# Reading a nanobody interface with an LpdD-like protein

The target, an LpdD-like chaperone-like domain-containing protein from Paenibacillus: MFEQTILPCAGHQIMFSMVSQGEDLCVTIAGGEKPHIGAVALAQVRPSLADPSQFSASVSVLTLLGHKEDEIAKHVAHKLAVATRGNVVVSCGVHIDDATVAQLIEIDQVIRSWCDTFIDKLSS

The starting binder, a 126-residue nanobody: QVQLQESGGGLVMTGGSLRLSCAVSGRSRSIDLIAWFRQAPGKEREFVSGMKWVLGVTYSADSVKDRFTISRDKTKNTVYLQMNSLKPEDTAVYYCAARTGYVRSPVSDPSIYNYWGQGTQVTVSS

Backbone model:
Amino acid sequence: MFEQTILPCAGHQIMFSMVSQGEDLCVTIAGGEKPHIGAVALAQVRPSLADPSQFSASVSVLTLLGHKEDEIAKHVAHKLAVATRGNVVVSCGVHIDDATVAQLIEIDQVIRSWCDTFIDKLSS
Amino acid sequence: QVQLQESGGGLVMTGGSLRLSCAVSGRSRSIDLIAWFRQAPGKEREFVSGMKWVLGVTYSADSVKDRFTISRDKTKNTVYLQMNSLKPEDTAVYYCAARTGYVRSPVSDPSIYNYWGQGTQVTVSS
């Protein structure tokens, strides 16, 4: 699989790219004025501890100096690993110089909304 | 917990087509990978084609990738194997198999599949 989606966000754009690697999924989330690598999250799918008939994931996160995409990268990696029932890596870097609080909130919301929409598409 | 029932096998002439069905019942929400295997007399079971249950990415053995297509009907909880341009060497019992827990072994390894159907015979004559 190879899919790309571009969404408007905070006066800029975010590109979501998804590539299958065997059973696993590679995701990039890049945008703003200076797209880059801010954080990388790797989710390893596993049985849920609470209910072994359901899936969960263990997530490892690497954050580059001066970047704070670690929480959103972790969130997306975990949700996609559970939803796709496979391992997922997410590279996230969305940068706007001197971003306002409103812009940072919008970035977070657009990425989370994209993730939910993509998961819903897999169910249809 | 997961039950698999194959159908659609039969006798077909070389160059013909068949579509196999695998009806999935029970706890299908726990499946992460589903596949077709086949076994000819005196041979080991071999991987034919597989599919990630949710993501829909497919895998096929090189010998069949241009002729066979795996698909799923989400509304009927049924998996298909469309077999075109059939050859005598495709003669085998075809099995549907499901995996319910991700493991690092290849998708072609029969030992990673927890549930198996009883098989359907496909015979390709000259």

The site centers on two target loops, one carrying Gly22 and Glu23, the other Arg85, Gly86 and Asn87. Around them lie the strand residues Asp24, Val45 and Phe55 and the helix residues Thr84 and Leu122. All three of the binder's variable loops (CDRs) reach this surface.

Every structure and effect on binding described here comes from computation, not experiment. Numbering runs sequentially along each chain, without an antibody scheme. Each variant is built from and compared with the template, the best design so far.

## 1. R29Y in CDR1

The R29Y variant is predicted to bind more weakly than the template. Binder Arg29 hydrogen-bonds to target Arg85 through its own backbone, and tyrosine keeps that bond. The contacts therefore do not explain the loss, and Arg29 stays.

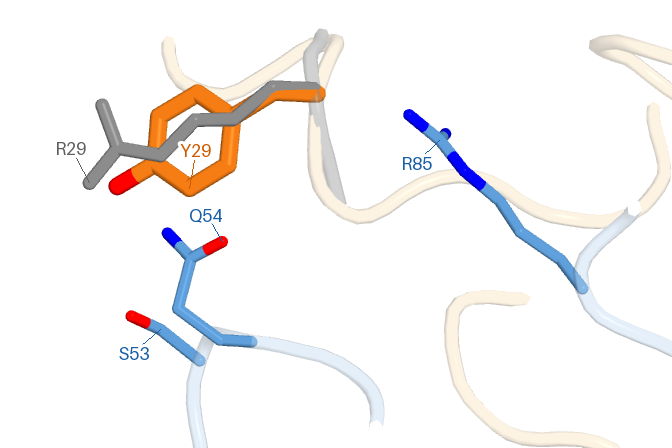
R29Y with target Ser53, Gln54 and Arg85; in close-ups, the old side chain is gray, the new one orange and target residues blue. Only one of the repeated predictions is pictured each time, with dashes for its possible hydrogen bonds; the text counts only contacts that most of the models share.

## 2. Y102D in CDR3

Should Y102D be adopted, the target is expected to be held far more weakly. Binder Tyr102 rests against target Glu23, Val45, Gly86 and Asn87 and hydrogen-bonds to Asp24 and Asn87. With aspartate, no reliable bound arrangement emerges. Losing the broad ring and bringing negative charge toward acidic residues probably both hurt. The change is dropped.

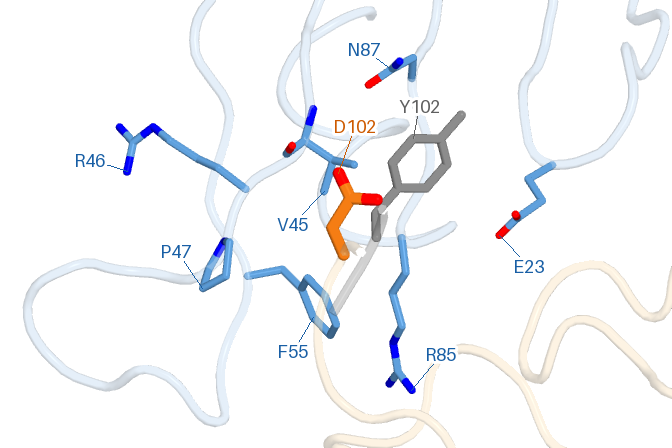
Y102D with target Glu23, Val45, Phe55, Arg85 and Asn87.

## 3. K52R and V54I in CDR2

With K52R and V54I, this binder is modelled to grip the target much more loosely. Binder Lys52 forms a salt bridge with target Glu23 and a hydrogen bond to the Arg85 backbone, while binder Val54 lies against target Arg85 and Leu122. The variant cannot be placed with confidence. Both replacements are bulkier, so crowding is plausible, but this pair cannot separate their effects. Neither is kept.

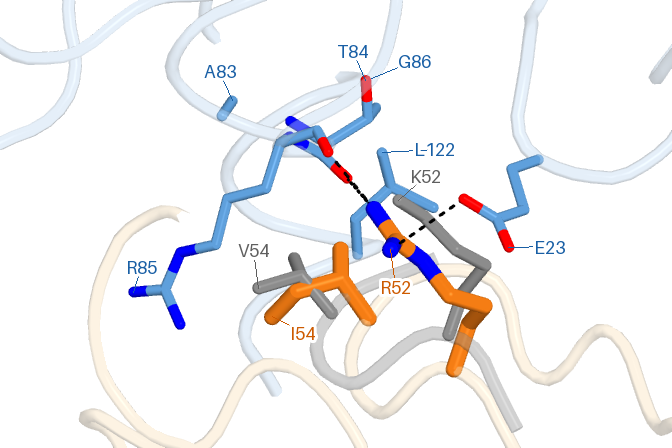
K52R and V54I with target Glu23, Thr84, Arg85 and Leu122.

## 4. S28T in CDR1

The thing to know about S28T is that it greatly weakens the predicted interaction. Binder Ser28 only grazes target Arg85, yet adding a methyl group leaves the binding geometry uncertain. So slight a contact does not account for the result. Serine remains.

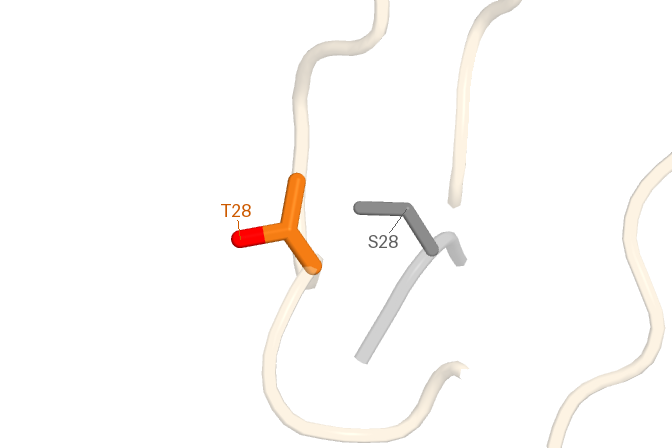
S28T, with no target residue near enough to draw.

## 5. K52R in CDR2

For the binder carrying K52R alone, the computed association is strongly disfavored relative to the template. Binder Lys52 links target Glu23 to the Arg85 backbone, whereas arginine yields no dependable complex. The charge is unchanged, so its longer reach and flat guanidinium group may fit poorly between the target loops. K52R is thus enough to cause a loss like that in variant 3, leaving the effect of V54I unknown. Lysine stays.

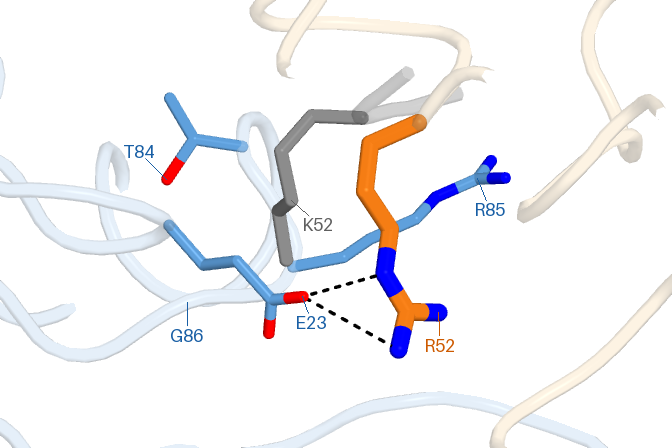
K52R with target Glu23, Thr84, Arg85 and Gly86.

## 6. Y102H in CDR3

Once Y102H is made, the modelled interaction is undermined. Histidine still touches target Val45 but gives up tyrosine's other packing and its hydrogen bonds to target Asp24 and Asn87. The smaller ring seems unable to span the patch. Binder Tyr59 gains a hydrogen bond to the target Glu23 backbone, but this does not compensate, and the template stands.

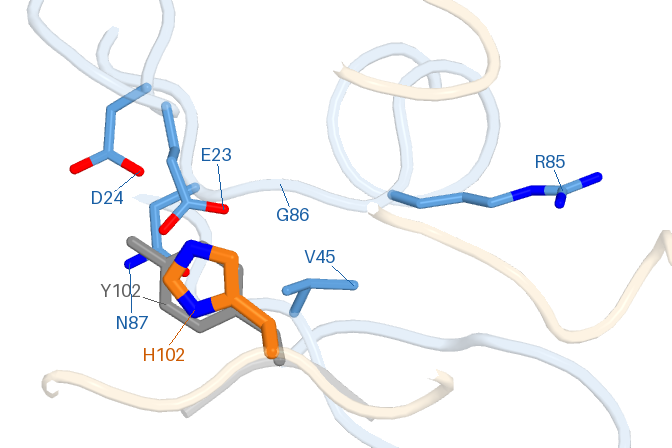
Y102H with target Glu23, Asp24, Val45, Gly86 and Asn87.

## 7. S105I in CDR3

The S105I variant is expected to bind about on par with the template. Binder Ser105 just brushes target Glu23, and isoleucine makes no lasting contact. A larger hydrophobic side chain presumably offers little without a surface to bury against. The starting design remains the template.

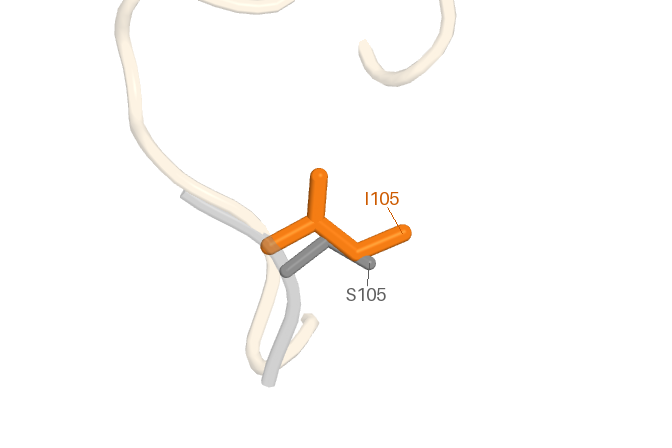
S105I, with no target residue within drawing range.

## 8. D32N in CDR1 and V54T in CDR2

Should D32N and V54T be adopted, the target is predicted to be held far more tightly. Binder Asp32 lies against target Phe55 and Arg85; Asn32 loses Phe55, keeps Arg85 and adds a hydrogen bond to its backbone. Binder Val54 touches target Arg85 and Leu122; Thr54 instead meets Thr84 and Arg85 and hydrogen-bonds to the Thr84 backbone.

Nearby, binder Lys52 also gains a bond to the target Thr84 backbone. Binder Leu55 and Tyr59 lose their packing against target Leu122 and Glu23, respectively.

Each change adds a hydrogen-bond donor at nearly constant size, which probably suits backbone carbonyls left available where the target helix ends. Neither is tested alone, so the credit belongs to the pair. This variant becomes the template.

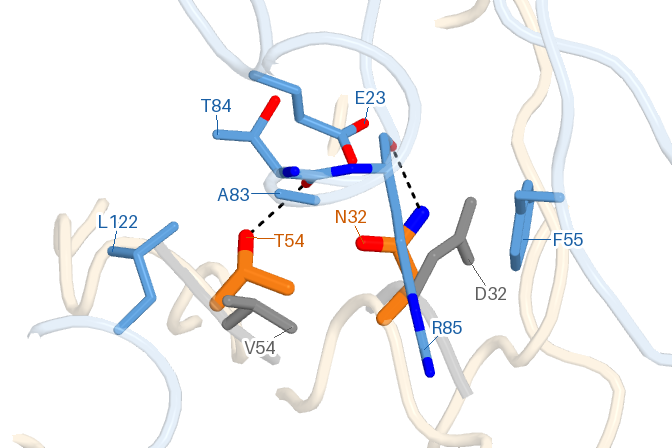
D32N and V54T with target Phe55, Thr84, Arg85 and Leu122.

## 9. L55K in CDR2

With L55K, the binder is computed to hold the target far more loosely. Binder Leu55 sits against target Met1 and Thr84, while the lysine variant has no well-defined placement. Putting a charge into a largely nonpolar contact likely carries a cost in shedding water. Leucine is retained.

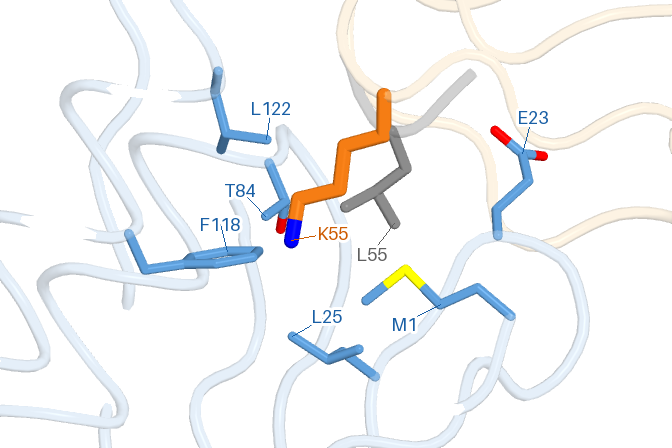
L55K, overlaid on the template's pose, with target Met1, Leu25, Thr84, Phe118 and Leu122.

## 10. K52H and T54I in CDR2

The point about K52H with T54I is that the pair sharply weakens the predicted interaction. Binder Lys52 pairs with target Glu23 and bonds to the Thr84 and Arg85 backbones, and binder Thr54 also bonds to target Thr84. The variant gives no trustworthy complex. Histidine is shorter than lysine and mostly neutral, and isoleucine lacks a hydroxyl, so either could be responsible. Both are discarded.

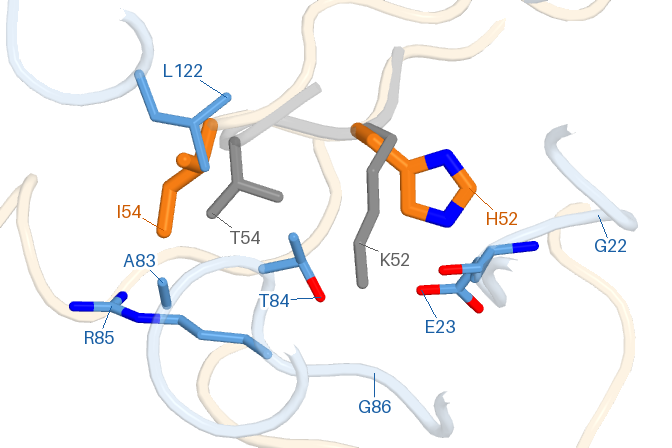
K52H and T54I, overlaid on the template's pose, with target Glu23, Thr84, Arg85 and Leu122.

## 11. K52R alongside Asn32 and Thr54

For the current template carrying K52R, the modelled association is again heavily disfavored. Binder Lys52 now engages the target Thr84 backbone as well as Glu23 and Arg85, and arginine still leaves the complex unresolved. The same result in both backgrounds suggests that lysine's shape matters along with its charge. The template is unchanged.

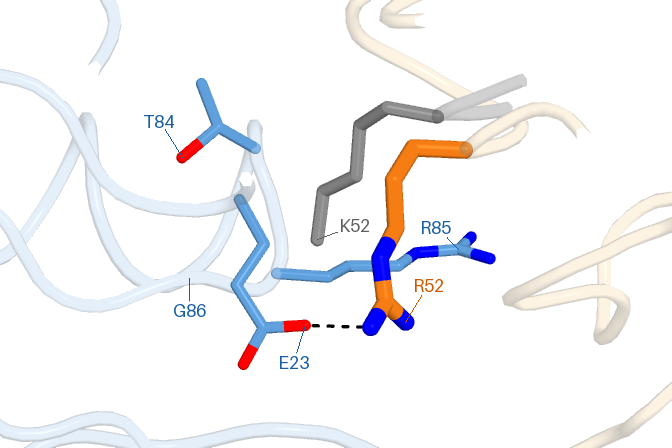
K52R among target Glu23, Thr84, Arg85 and Gly86.

## 12. L33A in CDR1 and Y102G in CDR3

Once L33A and Y102G are made, the computed interaction is severely undermined. Binder Leu33 only skims target Glu23, whereas binder Tyr102 covers target Glu23, Val45, Gly86 and Asn87 and bonds to Asp24. No convincing binding mode remains. Removing the ring is the likelier cause, although losing leucine may contribute. Neither change is carried forward.

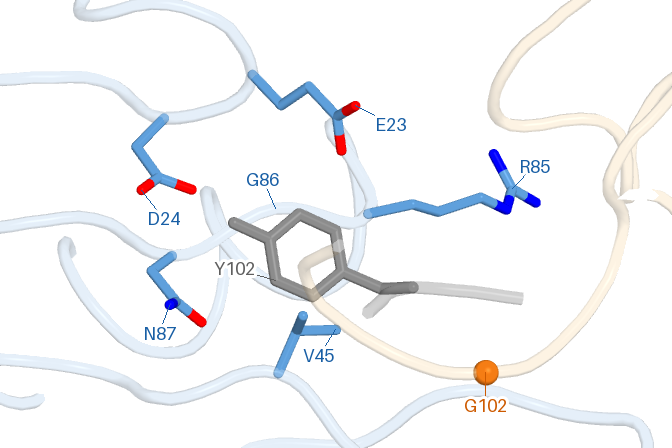
Y102G with target Glu23, Asp24, Val45, Gly86 and Asn87.

## 13. Y102F in CDR3

The Y102F variant is predicted to show much weaker binding than the template. Phenylalanine keeps the ring but lacks the hydroxyl, and the binder's position becomes uncertain. This suggests that tyrosine's hydrogen bond to target Asp24 is important and that an aromatic ring alone is insufficient. Tyr102 stays.

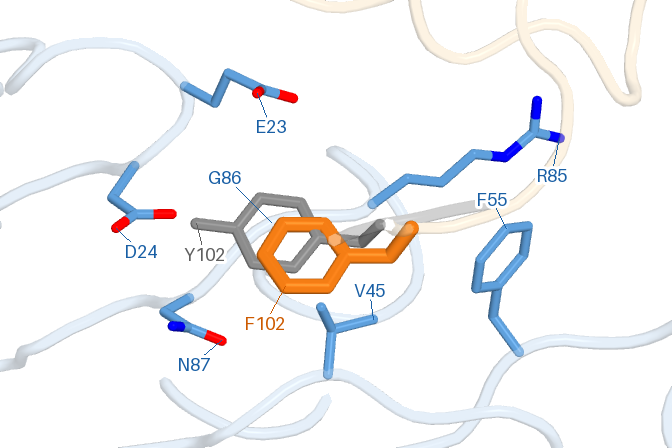
Y102F with target Glu23, Asp24, Val45, Phe55 and Asn87.

## 14. R104N in CDR3

Should R104N be adopted, the expected hold on the target is far weaker. Binder Arg104 has only marginal contact with target Gln44 and Asn87, yet the asparagine variant cannot be positioned reliably. The contacts leave this loss unexplained, and arginine is kept.

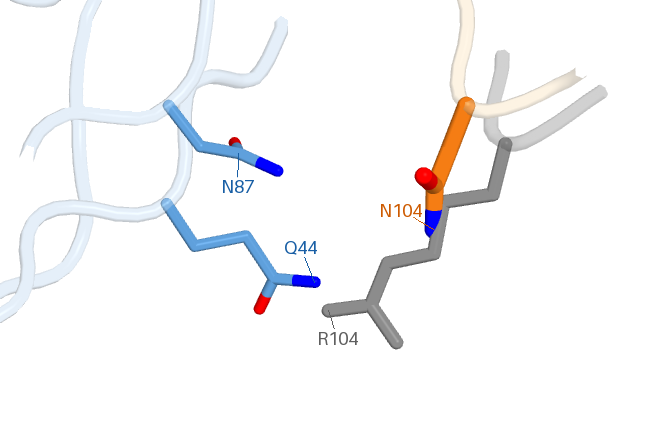
R104N, overlaid on the template's pose, with target Gln44 and Asn87.

## 15. Y59F in CDR2

With Y59F, the nanobody is predicted to bind the target more tightly. Binder Tyr59 touches target Gly22 and hydrogen-bonds to its backbone. Phe59 gives up that bond but lies against both Gly22 and Glu23. Perhaps the hydroxyl's bond does not repay the cost of leaving water, and the ring settles better without it. The same substitution thus has opposite effects at binder positions 59 and 102. This change is kept.

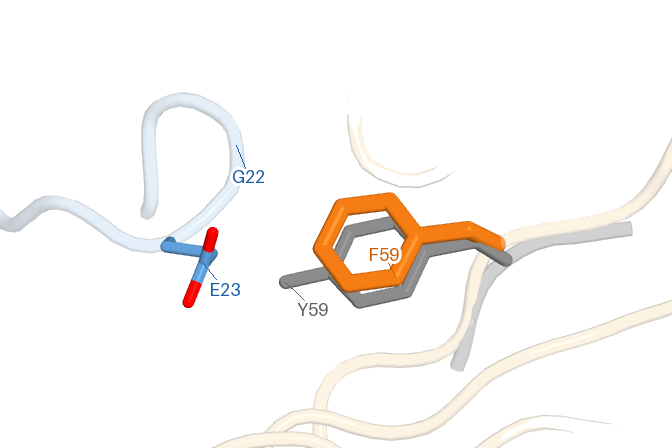
Y59F with target Gly22 and Glu23.

## The resulting design

The best design overall carries D32N, V54T and Y59F: QVQLQESGGGLVMTGGSLRLSCAVSGRSRSINLIAWFRQAPGKEREFVSGMKWTLGVTFSADSVKDRFTISRDKTKNTVYLQMNSLKPEDTAVYYCAARTGYVRSPVSDPSIYNYWGQGTQVTVSS

It is predicted to bind far more strongly than the starting nanobody, and its interface is modelled with confidence.

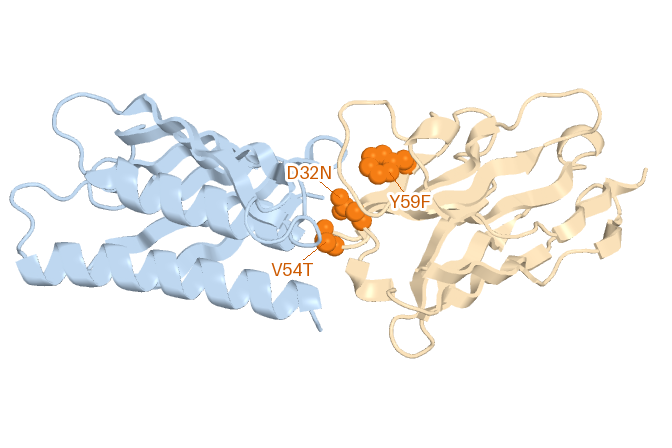
The whole final complex, with the target pale blue, the binder pale orange and side chains that differ from the start as orange spheres.

## What this target wants from a binder

The predictions favor compact hydrogen-bond donors facing the target backbone at Thr84 and Arg85, supplied by binder Asn32 and Thr54 together. They favor lysine at binder position 52, linking that backbone to target Glu23, which also forms a salt bridge with binder Arg99. Binder position 102 does best with tyrosine, offering both ring and hydroxyl. Nonpolar side chains are preferred at binder position 55, where leucine meets target Met1 and Thr84, and at 59, where phenylalanine covers target Gly22 and Glu23.

On the binder, the predictions argue against arginine at 52, lysine at 55, and aspartate, histidine or phenylalanine at 102. They also favor keeping Ser28, Arg29 and Arg104, a reminder that a side chain with little visible role at the interface is not necessarily free to change.